# Nanobody substitutions at the surface of a Dinghuibacter TonB-like protein

The surface covered by the nanobody combined helical and loop residues of the target, a TonB-like protein from Dinghuibacter, with the C-terminal end of its chain.

Target sequence: MRRLLTLLILGCALHTYAQKADTLLISPHTQDRTQILRKVDTLPVYPGGAQAWVRDLKSAVKRNSASIDDDGIASMGECELEFVVWYDGTAGNVRALTMGNSRLAEVAADFINHTKGWIPAKQHGIVVNTYLKVKVKYP

Starting binder sequence: QVQLQESGGGLVQPGGSLRLSCAASGSLAGIPYYGWYRQAPGKQREPVAISARAGRLYYAEPVKGRFTISRDNAQNKVYLQMNSLKPEDTAVYYCWLHDDSADESSWGQGTQVTVSS

Structure prediction before any mutation:
């Protein structure tokens, strides 16, 4: 039995997701971007691991604190984002699940969209694209 | 690590006023983020009134014009003046601050505000 683990971000929030998902057929040709899995055998790994992931995202948010503060209440609290780690080790398709039009969501999404060097997910030994979720707390 | 203690909550009729007080165990000097959150039954905790960098004040839309946040540095206290209270203001109110240099948030234990006729 496999469990989907959501990456913990900004240190103070641990969020573990248990997901029920339909079994997906894995094509031998998973090197396109149309098949994206929510449940995988091996989760993707950010370069430098979970500690580097938390540090780098927090740093991007802190560098933008003036503009995030100017957004006021809309950017105060916890923003949840969903994104894809692609088979080639890049990330994209970032979508804010909360705080949708906030400056915080925009900053976090911009950071995620420019990450690379991920070790991609695997399913049955095959490199695949997968969804991940992250929660970003501000301040 | 600063400890926070709220007081001033209670039962009040619609249209009434309350003033919440938050006593801090240490100096508030140099703390850029402070304010008040609230949590109504069955809902997530949400920001109500926040002071951010450069002393800029932000209010949640439902309380704008009715609530006023203030701070007394000499007494190390934060206040929330709540006027024209409505039943939808019923919640536990939490004092909060964030020390950006230590990257730490502190929360009070909460004080109940109940607006009911």
């Amino acid at each position: 039995m496999r469990r989907l683990l959501t990456l913990l971000i900004l240190g103070c929030a641990l969020h573990t997701y248990a997901q029920k998902a339909d079994t997906l057929l894995i094509s031998p040709h998973t090197q396109d971007r149309t098949q994206i899995l929510r449940k995988v055998d091996t989760l993707p790994v950010y370069p430098g691991g979970a500690q580097a992931w938390v540090r780098d995202l927090k740093s991007a948010v802190k560098r933008n604190s003036a503009s995030i503060d100017d957004d006021g209440i809309a950017s105060m609290g916890e923003c949840e984002l969903e994104f894809v780690v692609w088979y080639d080790g890049t990330a994209g398709n970032v979508r804010a699940l909360t705080m949708g039009n906030s400056r915080l969501a925009e900053v976090a999404a911009d950071f995620i969209n420019h990450t690379k060097g991920w070790i991609p997910a695997k399913q049955h030994g095959i490199v695949v694209n997968t969804y991940l979720k992250v929660k970003v707390k501000y301040p | 690590q600063v400890q926070l203690q709220e007081s001033g909550g209670g039962l009040v009729q619609p249209g009434g006023s309350l003033r919440l007080s938050c006593a801090a165990s240490g100096s508030l000097a140099g703390i850029p983020y402070y304010g008040w959150y609230r949590q109504a039954p069955g809902k997530q905790r949400e920001p109500v009134a926040i002071s951010a960098r450069a002393g800029r004040l932000y209010y949640a839309e439902p309380v704008k014009g009715r609530f006023t946040i203030s701070r007394d540095n000499a007494q190390n206290k934060v206040y929330l003046q709540m006027n024209s209270l409505k039943p939808e203001d019923t919640a536990v109110y939490y004092c909060w601050l964030h020390d950006d240099s230590a990257d730490e948030s502190s929360w009070g234990q909460g004080t109940q505000v109940t607006v009911s006729s």

All structures and effects on binding were computed rather than measured. Numbering ran sequentially along each chain, without an antibody scheme. Each variant was made from, and compared with, the best design so far, termed the template.

## CDR2 and the target surface from Asp69 to Met76

The predicted effect on binding of tyrosine in place of Arg56 was strongly negative. This CDR2 arginine had formed a salt bridge with target Asp70, and the variant could not be placed reliably on the target. A neutral, bulky ring probably suited this acidic neighbourhood less well than a flexible, positive side chain.

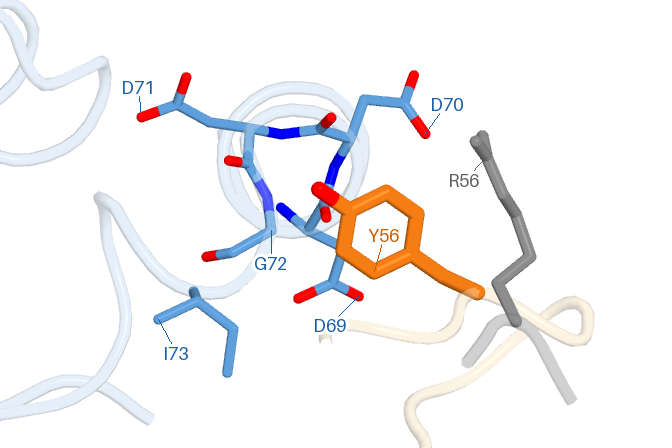
Tyrosine in place of Arg56, laid onto the earlier pose near target Asp69 to Ile73, with the old side chain gray, the new one orange and target residues blue. Only one of the repeated predictions is pictured each time, with dashes for its possible hydrogen bonds; only those that persist from model to model count as bonds in the text.

Applied to the template, valine in place of both Ile50 and Ala52, with phenylalanine in place of His98, favored predicted binding. In CDR2, position 50 exchanged its contact with target Ile73 for one with Met76, while position 52 stayed against target Asp69. In CDR3, Phe98 met target Pro139 as histidine had, but with a less polar ring. Binder Tyr58 gained a hydrogen bond to the target's Asp70 backbone and binder Trp96 reached Met76, although binder Tyr33 lost contact with Pro139. Better nonpolar packing was a plausible explanation, but no substitution could be credited individually. All three were carried forward.

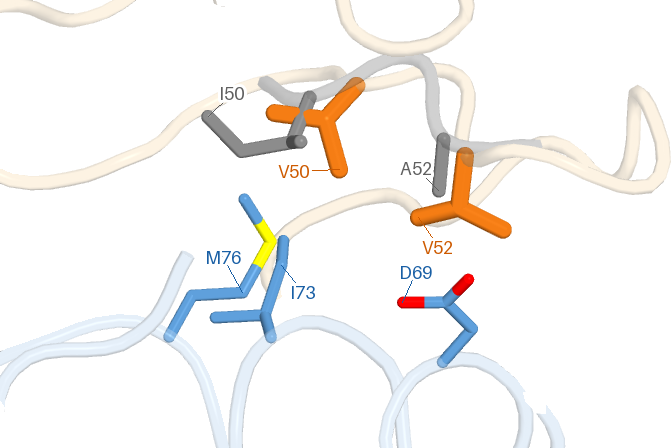
Valine in place of Ile50 and Ala52, with target Asp69, Ile73 and Met76.

Lysine in place of Arg53 and proline in place of Tyr58, when compared with the new template, produced looser modelled binding. Arg53 had only grazed target Ser65 and Asp69, whereas Lys53 made a backbone hydrogen bond to Asp69. Proline kept the tyrosine's contacts with target Gly72 and Ile73 but lost its packing and backbone hydrogen bonds at Asp69 and Asp70, and the binder shifted.

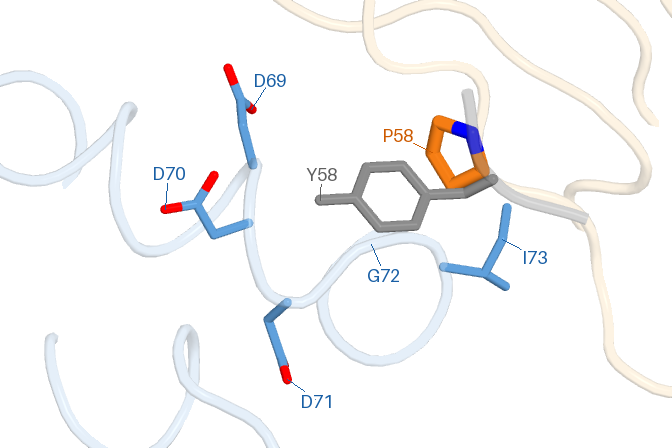
Proline in place of Tyr58, with target Asp69 to Ile73.

Carrying aspartate in place of Val50 and lysine in place of Tyr58, the binder was greatly impaired in predicted binding. No dependable complex emerged. Both substitutions introduced charge where the template had rested on nonpolar target residues, Met76 and Ile73, and burying those charges may have been costly.

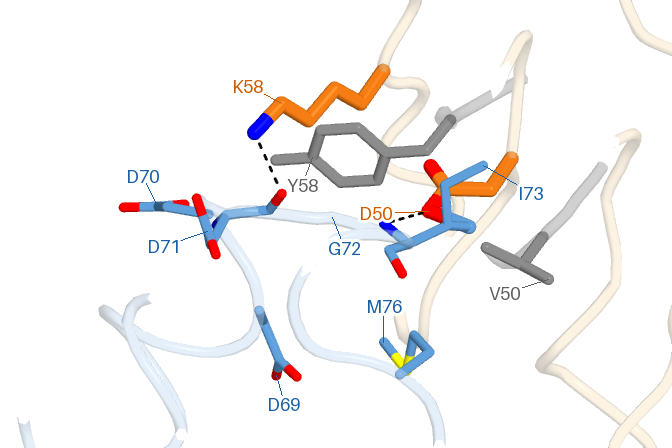
Lysine in place of Tyr58 and aspartate in place of Val50, with target Asp69 to Ile73 and Met76.

Isoleucine in place of Tyr58 seemed to diminish predicted affinity sharply. It still lay against target Gly72 and Ile73 but no longer engaged Asp69 or Asp70. Binder Tyr33 also lost its packing against Asp69, and binder Trp96 its contact with target Met76. This single substitution suggested that hydrophobicity was insufficient here without the tyrosine's reach and hydroxyl group.

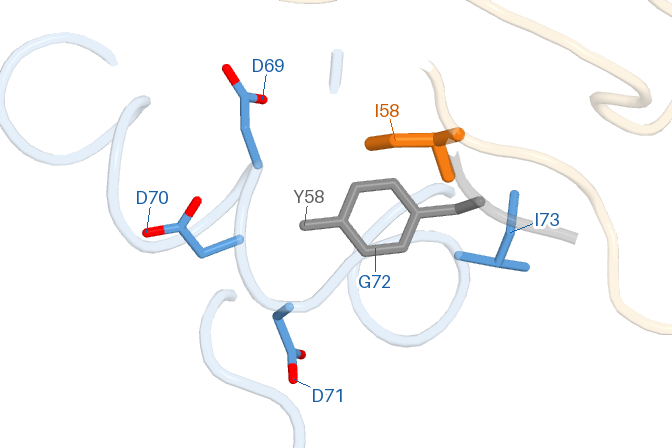
Isoleucine in place of Tyr58, with target Asp69 to Ile73.

## The CDR loops around target Ser65, Asp69 and Tyr138

The variant with tyrosine in place of Asp100 was predicted to bind the target worse. The CDR3 aspartate had hardly met target Lys62, while the ring lay against both Lys62 and Ser65. However, binder Tyr33 lost its hydrogen bond to target Tyr138, so the added packing may have come at the expense of a more useful interaction.

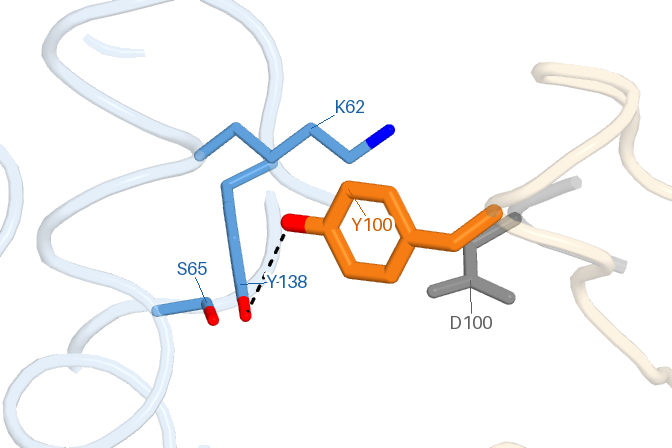
Tyrosine in place of Asp100, with target Lys62, Ser65 and Tyr138.

The computed effect of arginine in place of Tyr33, proline in place of Val50 and tyrosine in place of Phe98 was strongly negative. Tyr33, in CDR1, had hydrogen-bonded to target Asp69 and Tyr138, and the other two residues had covered target Met76 and Pro139. Proline could have distorted the binder's backbone, but without a credible complex the cause remained unassigned.

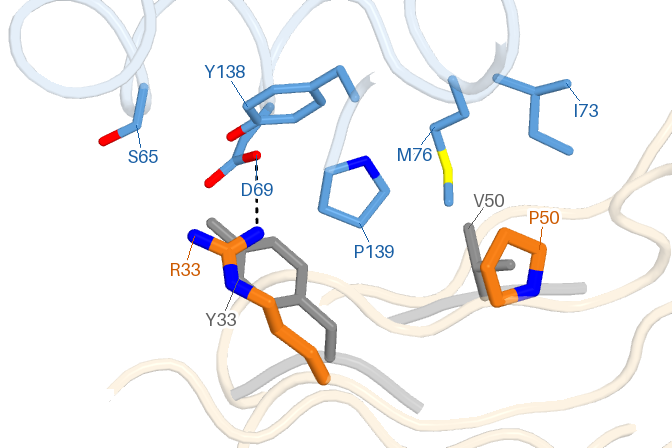
Arginine in place of Tyr33 and proline in place of Val50, with target Asp69, Met76, Tyr138 and Pro139.

Applied to the template, isoleucine in place of Arg53 strongly disfavored modelled binding. The binder's position became uncertain, which the arginine's marginal contacts with target Ser65 and Asp69 did not explain. A wholly nonpolar side chain may have been a poor match for these polar surroundings.

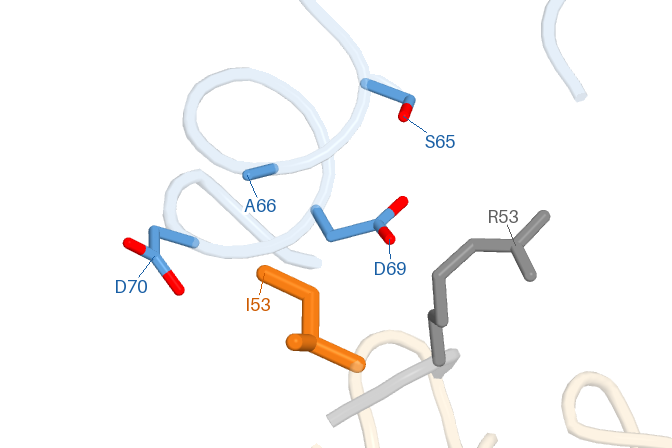
Isoleucine in place of Arg53, laid onto the earlier pose near target Ser65, Ala66, Asp69 and Asp70.

Threonine in place of Arg53, glutamate in place of Ala54 and lysine in place of Arg56 produced looser predicted binding than the template showed. The contacts gave no clear reason: Thr53 hydrogen-bonded to target Asp69, Lys56 preserved the salt bridge with target Asp70, and binder Val52 reached target Met76. Neither residue at position 54 engaged the target consistently, although the added negative charge may have been repelled by the target's aspartates.

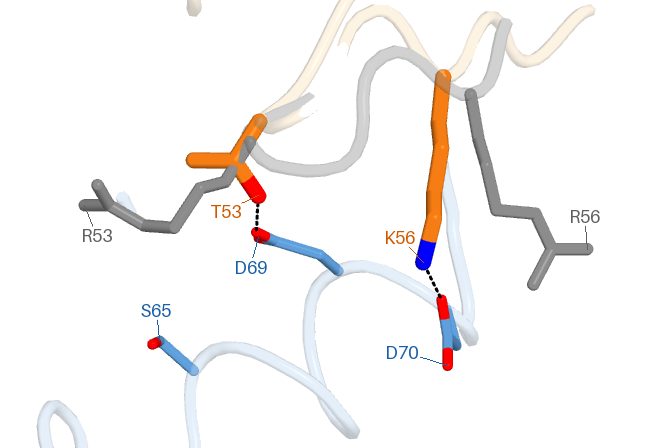
Threonine in place of Arg53 and lysine in place of Arg56, with target Ser65, Asp69 and Asp70.

Carrying tryptophan in place of Tyr33 and phenylalanine in place of Tyr59, the binder was severely impaired in computed binding. Its placement was unresolved. Tyr59 had only brushed target Ile73, whereas Tyr33 had linked target Asp69 and Tyr138, making the larger ring at position 33 the likelier, though unproven, cause.

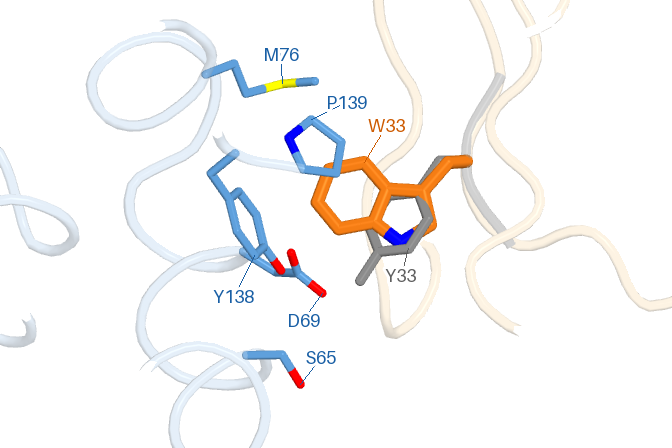
Tryptophan in place of Tyr33, laid onto the earlier pose near target Asp69, Tyr138 and Pro139.

## The nonpolar surface at target Ile73, Met76 and Pro139

Leucine in place of Val52 and arginine in place of Trp96 appeared to diminish predicted affinity greatly. Val52 had rested against target Asp69, and the CDR3 tryptophan had spanned target Met76 and Pro139. No reliable arrangement was found, possibly because a charged chain could not replace the broad ring, or because leucine crowded its site.

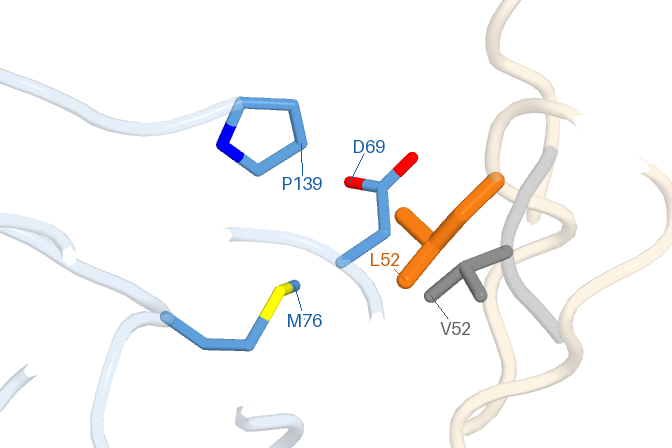
Leucine in place of Val52, with target Asp69, Met76 and Pro139.

The variant with isoleucine in place of Val52, lysine in place of Arg53 and proline in place of Tyr58 was expected to bind far worse. The last two substitutions had already been unfavorable together, and with isoleucine added the complex was no longer well defined. Extra bulk beside target Asp69 may have compounded the loss of the tyrosine's hydrogen bonds.

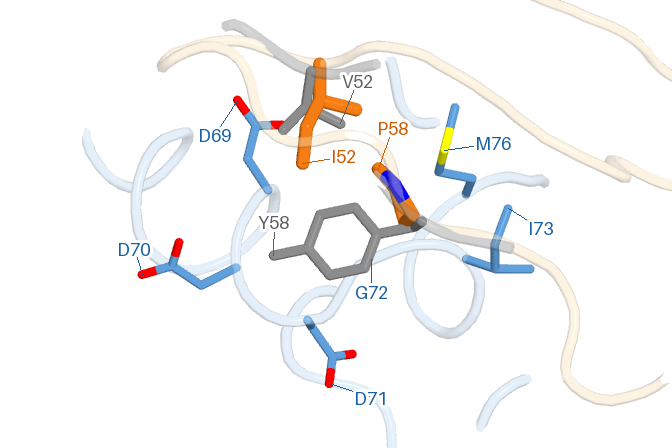
Proline in place of Tyr58 and isoleucine in place of Val52, with target Asp69 to Ile73 and Met76.

The modelled effect of tryptophan in place of Val50 was strongly negative. Valine had fitted against target Met76, whereas the variant found no convincing position. The space probably could not accommodate so large a ring.

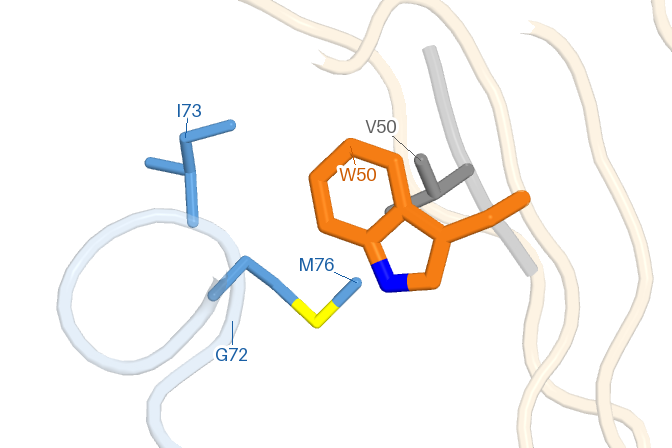
Tryptophan in place of Val50, with target Gly72, Ile73 and Met76.

## The target's C-terminal residues and the adjoining surface

Applied to the template, glutamate in place of Ser105 favored predicted binding. The CDR3 serine had made no lasting contact, while the longer, negatively charged glutamate formed a salt bridge with target Lys137, the probable source of the gain. Binder Tyr33 also recovered its contact with target Pro139. This variant became the template.

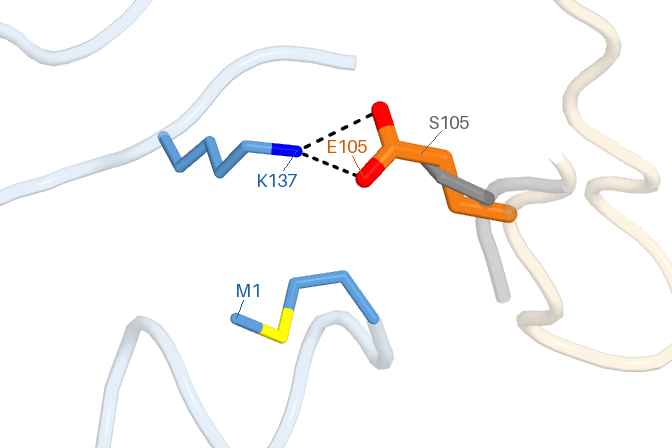
Glutamate in place of Ser105, with the old binder laid onto the new pose near target Met1 and Lys137.

Valine in place of Tyr33, with isoleucine in place of both Val50 and Phe98, produced much looser computed binding than the new template. No trustworthy complex was obtained. Valine could not supply the tyrosine's hydrogen bonds to target Asp69 and Tyr138, and two rings that had met target Pro139 were removed, so several losses may have combined.

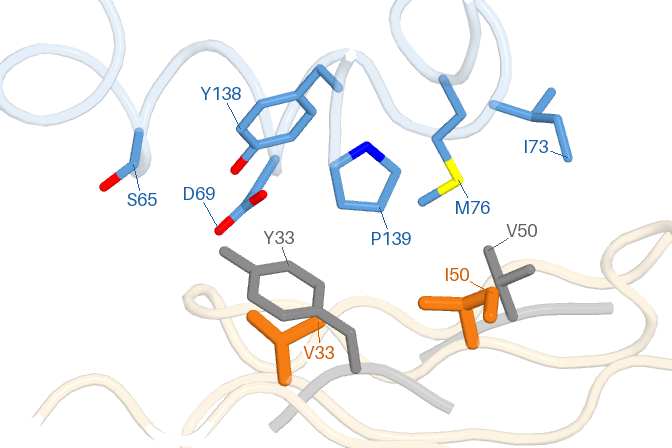
Valine in place of Tyr33 and isoleucine in place of Val50, with target Asp69, Met76, Tyr138 and Pro139.

Carrying leucine in place of Val50, threonine in place of Tyr58 and glutamine in place of Asp100, the binder was impaired in predicted binding. Leu50 touched target Ile73 as well as Met76. Thr58 stayed against target Gly72 and Ile73 and hydrogen-bonded to the latter's backbone, but lacked the tyrosine's hold on Asp69 and Asp70. Gln100 lost the faint contact with target Lys62. Elsewhere, binder Val52 replaced Trp96 against Met76, and binder Arg53 settled against Asp69. The new contacts apparently did not offset those lost.

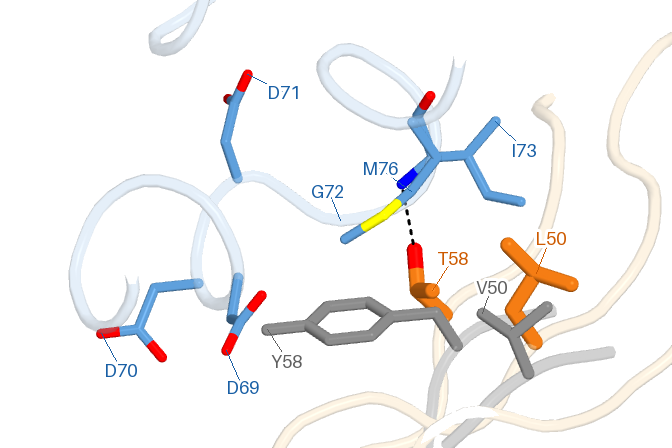
Threonine in place of Tyr58 and leucine in place of Val50, with target Asp69 to Ile73 and Met76.

Arginine in place of Tyr33 and lysine in place of Arg56 seemed to enhance predicted affinity. Arg33 turned the hydrogen bond with target Asp69 into a salt bridge, while retaining the hydrogen bond to target Tyr138 and the packing against Pro139. Arg56 had by then only skimmed target Asp70, and Lys56 had no persistent partner. The contacts therefore pointed to Arg33, although it was never tested alone, and its earlier poor showing may have reflected the accompanying substitutions. Both changes were kept.

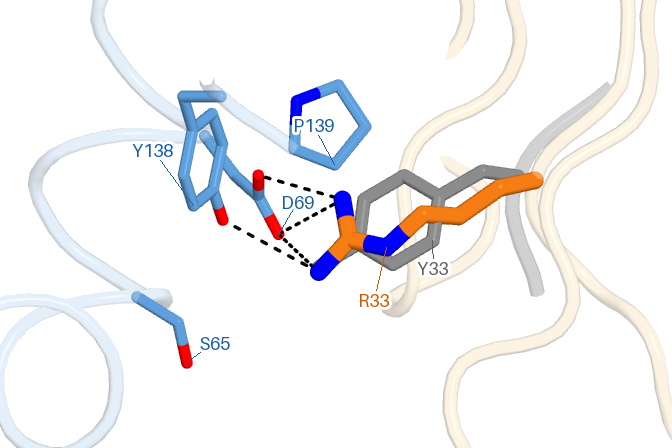
Arginine in place of Tyr33, with target Ser65, Asp69, Tyr138 and Pro139.

## The whole interface

This last variant was the best overall. It was predicted to bind far better than the starting design, with moderate confidence in the modelled interface. It carried Arg33, Val50, Val52, Lys56, Phe98 and Glu105 as substitutions.

Final binder sequence: QVQLQESGGGLVQPGGSLRLSCAASGSLAGIPRYGWYRQAPGKQREPVAVSVRAGKLYYAEPVKGRFTISRDNAQNKVYLQMNSLKPEDTAVYYCWLFDDSADEESWGQGTQVTVSS

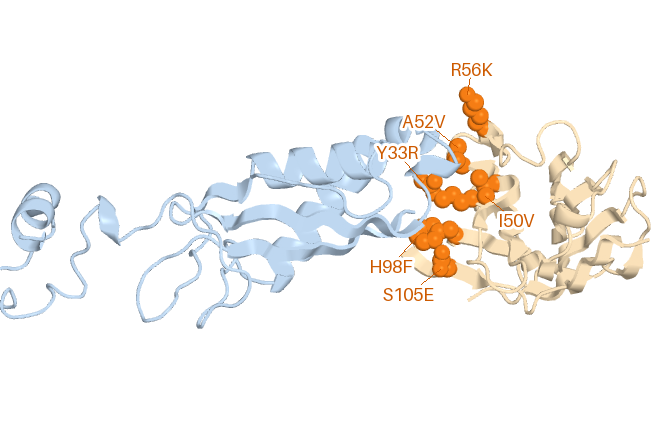
The final complex, with the target pale blue, the binder pale orange and side chains that differ from the start as orange spheres.

The predictions favored a binder that combined close nonpolar packing with matched charges. Compact valines at positions 50 and 52 fitted against target Met76 and Asp69, framework Pro47 met target Ile73, and the rings of Trp96 and Phe98 covered target Pro139. Position 58 was best served by tyrosine, which both packed against the target and hydrogen-bonded to its backbone; every variant that replaced it fared worse.

Among polar contacts, the preferred design paired binder Arg33 with target Asp69, binder Glu105 with target Lys137, and the unvaried binder Asp103 with target Lys58. It also kept Arg53, finally hydrogen-bonded to target Ser65, and a positive residue at position 56, where a lasting salt bridge appeared unnecessary. The predictions argued against tryptophan at position 50, isoleucine at 53 or 58, and tyrosine at 56 or 100. Less directly, they also disfavored charged side chains against the target's nonpolar surface.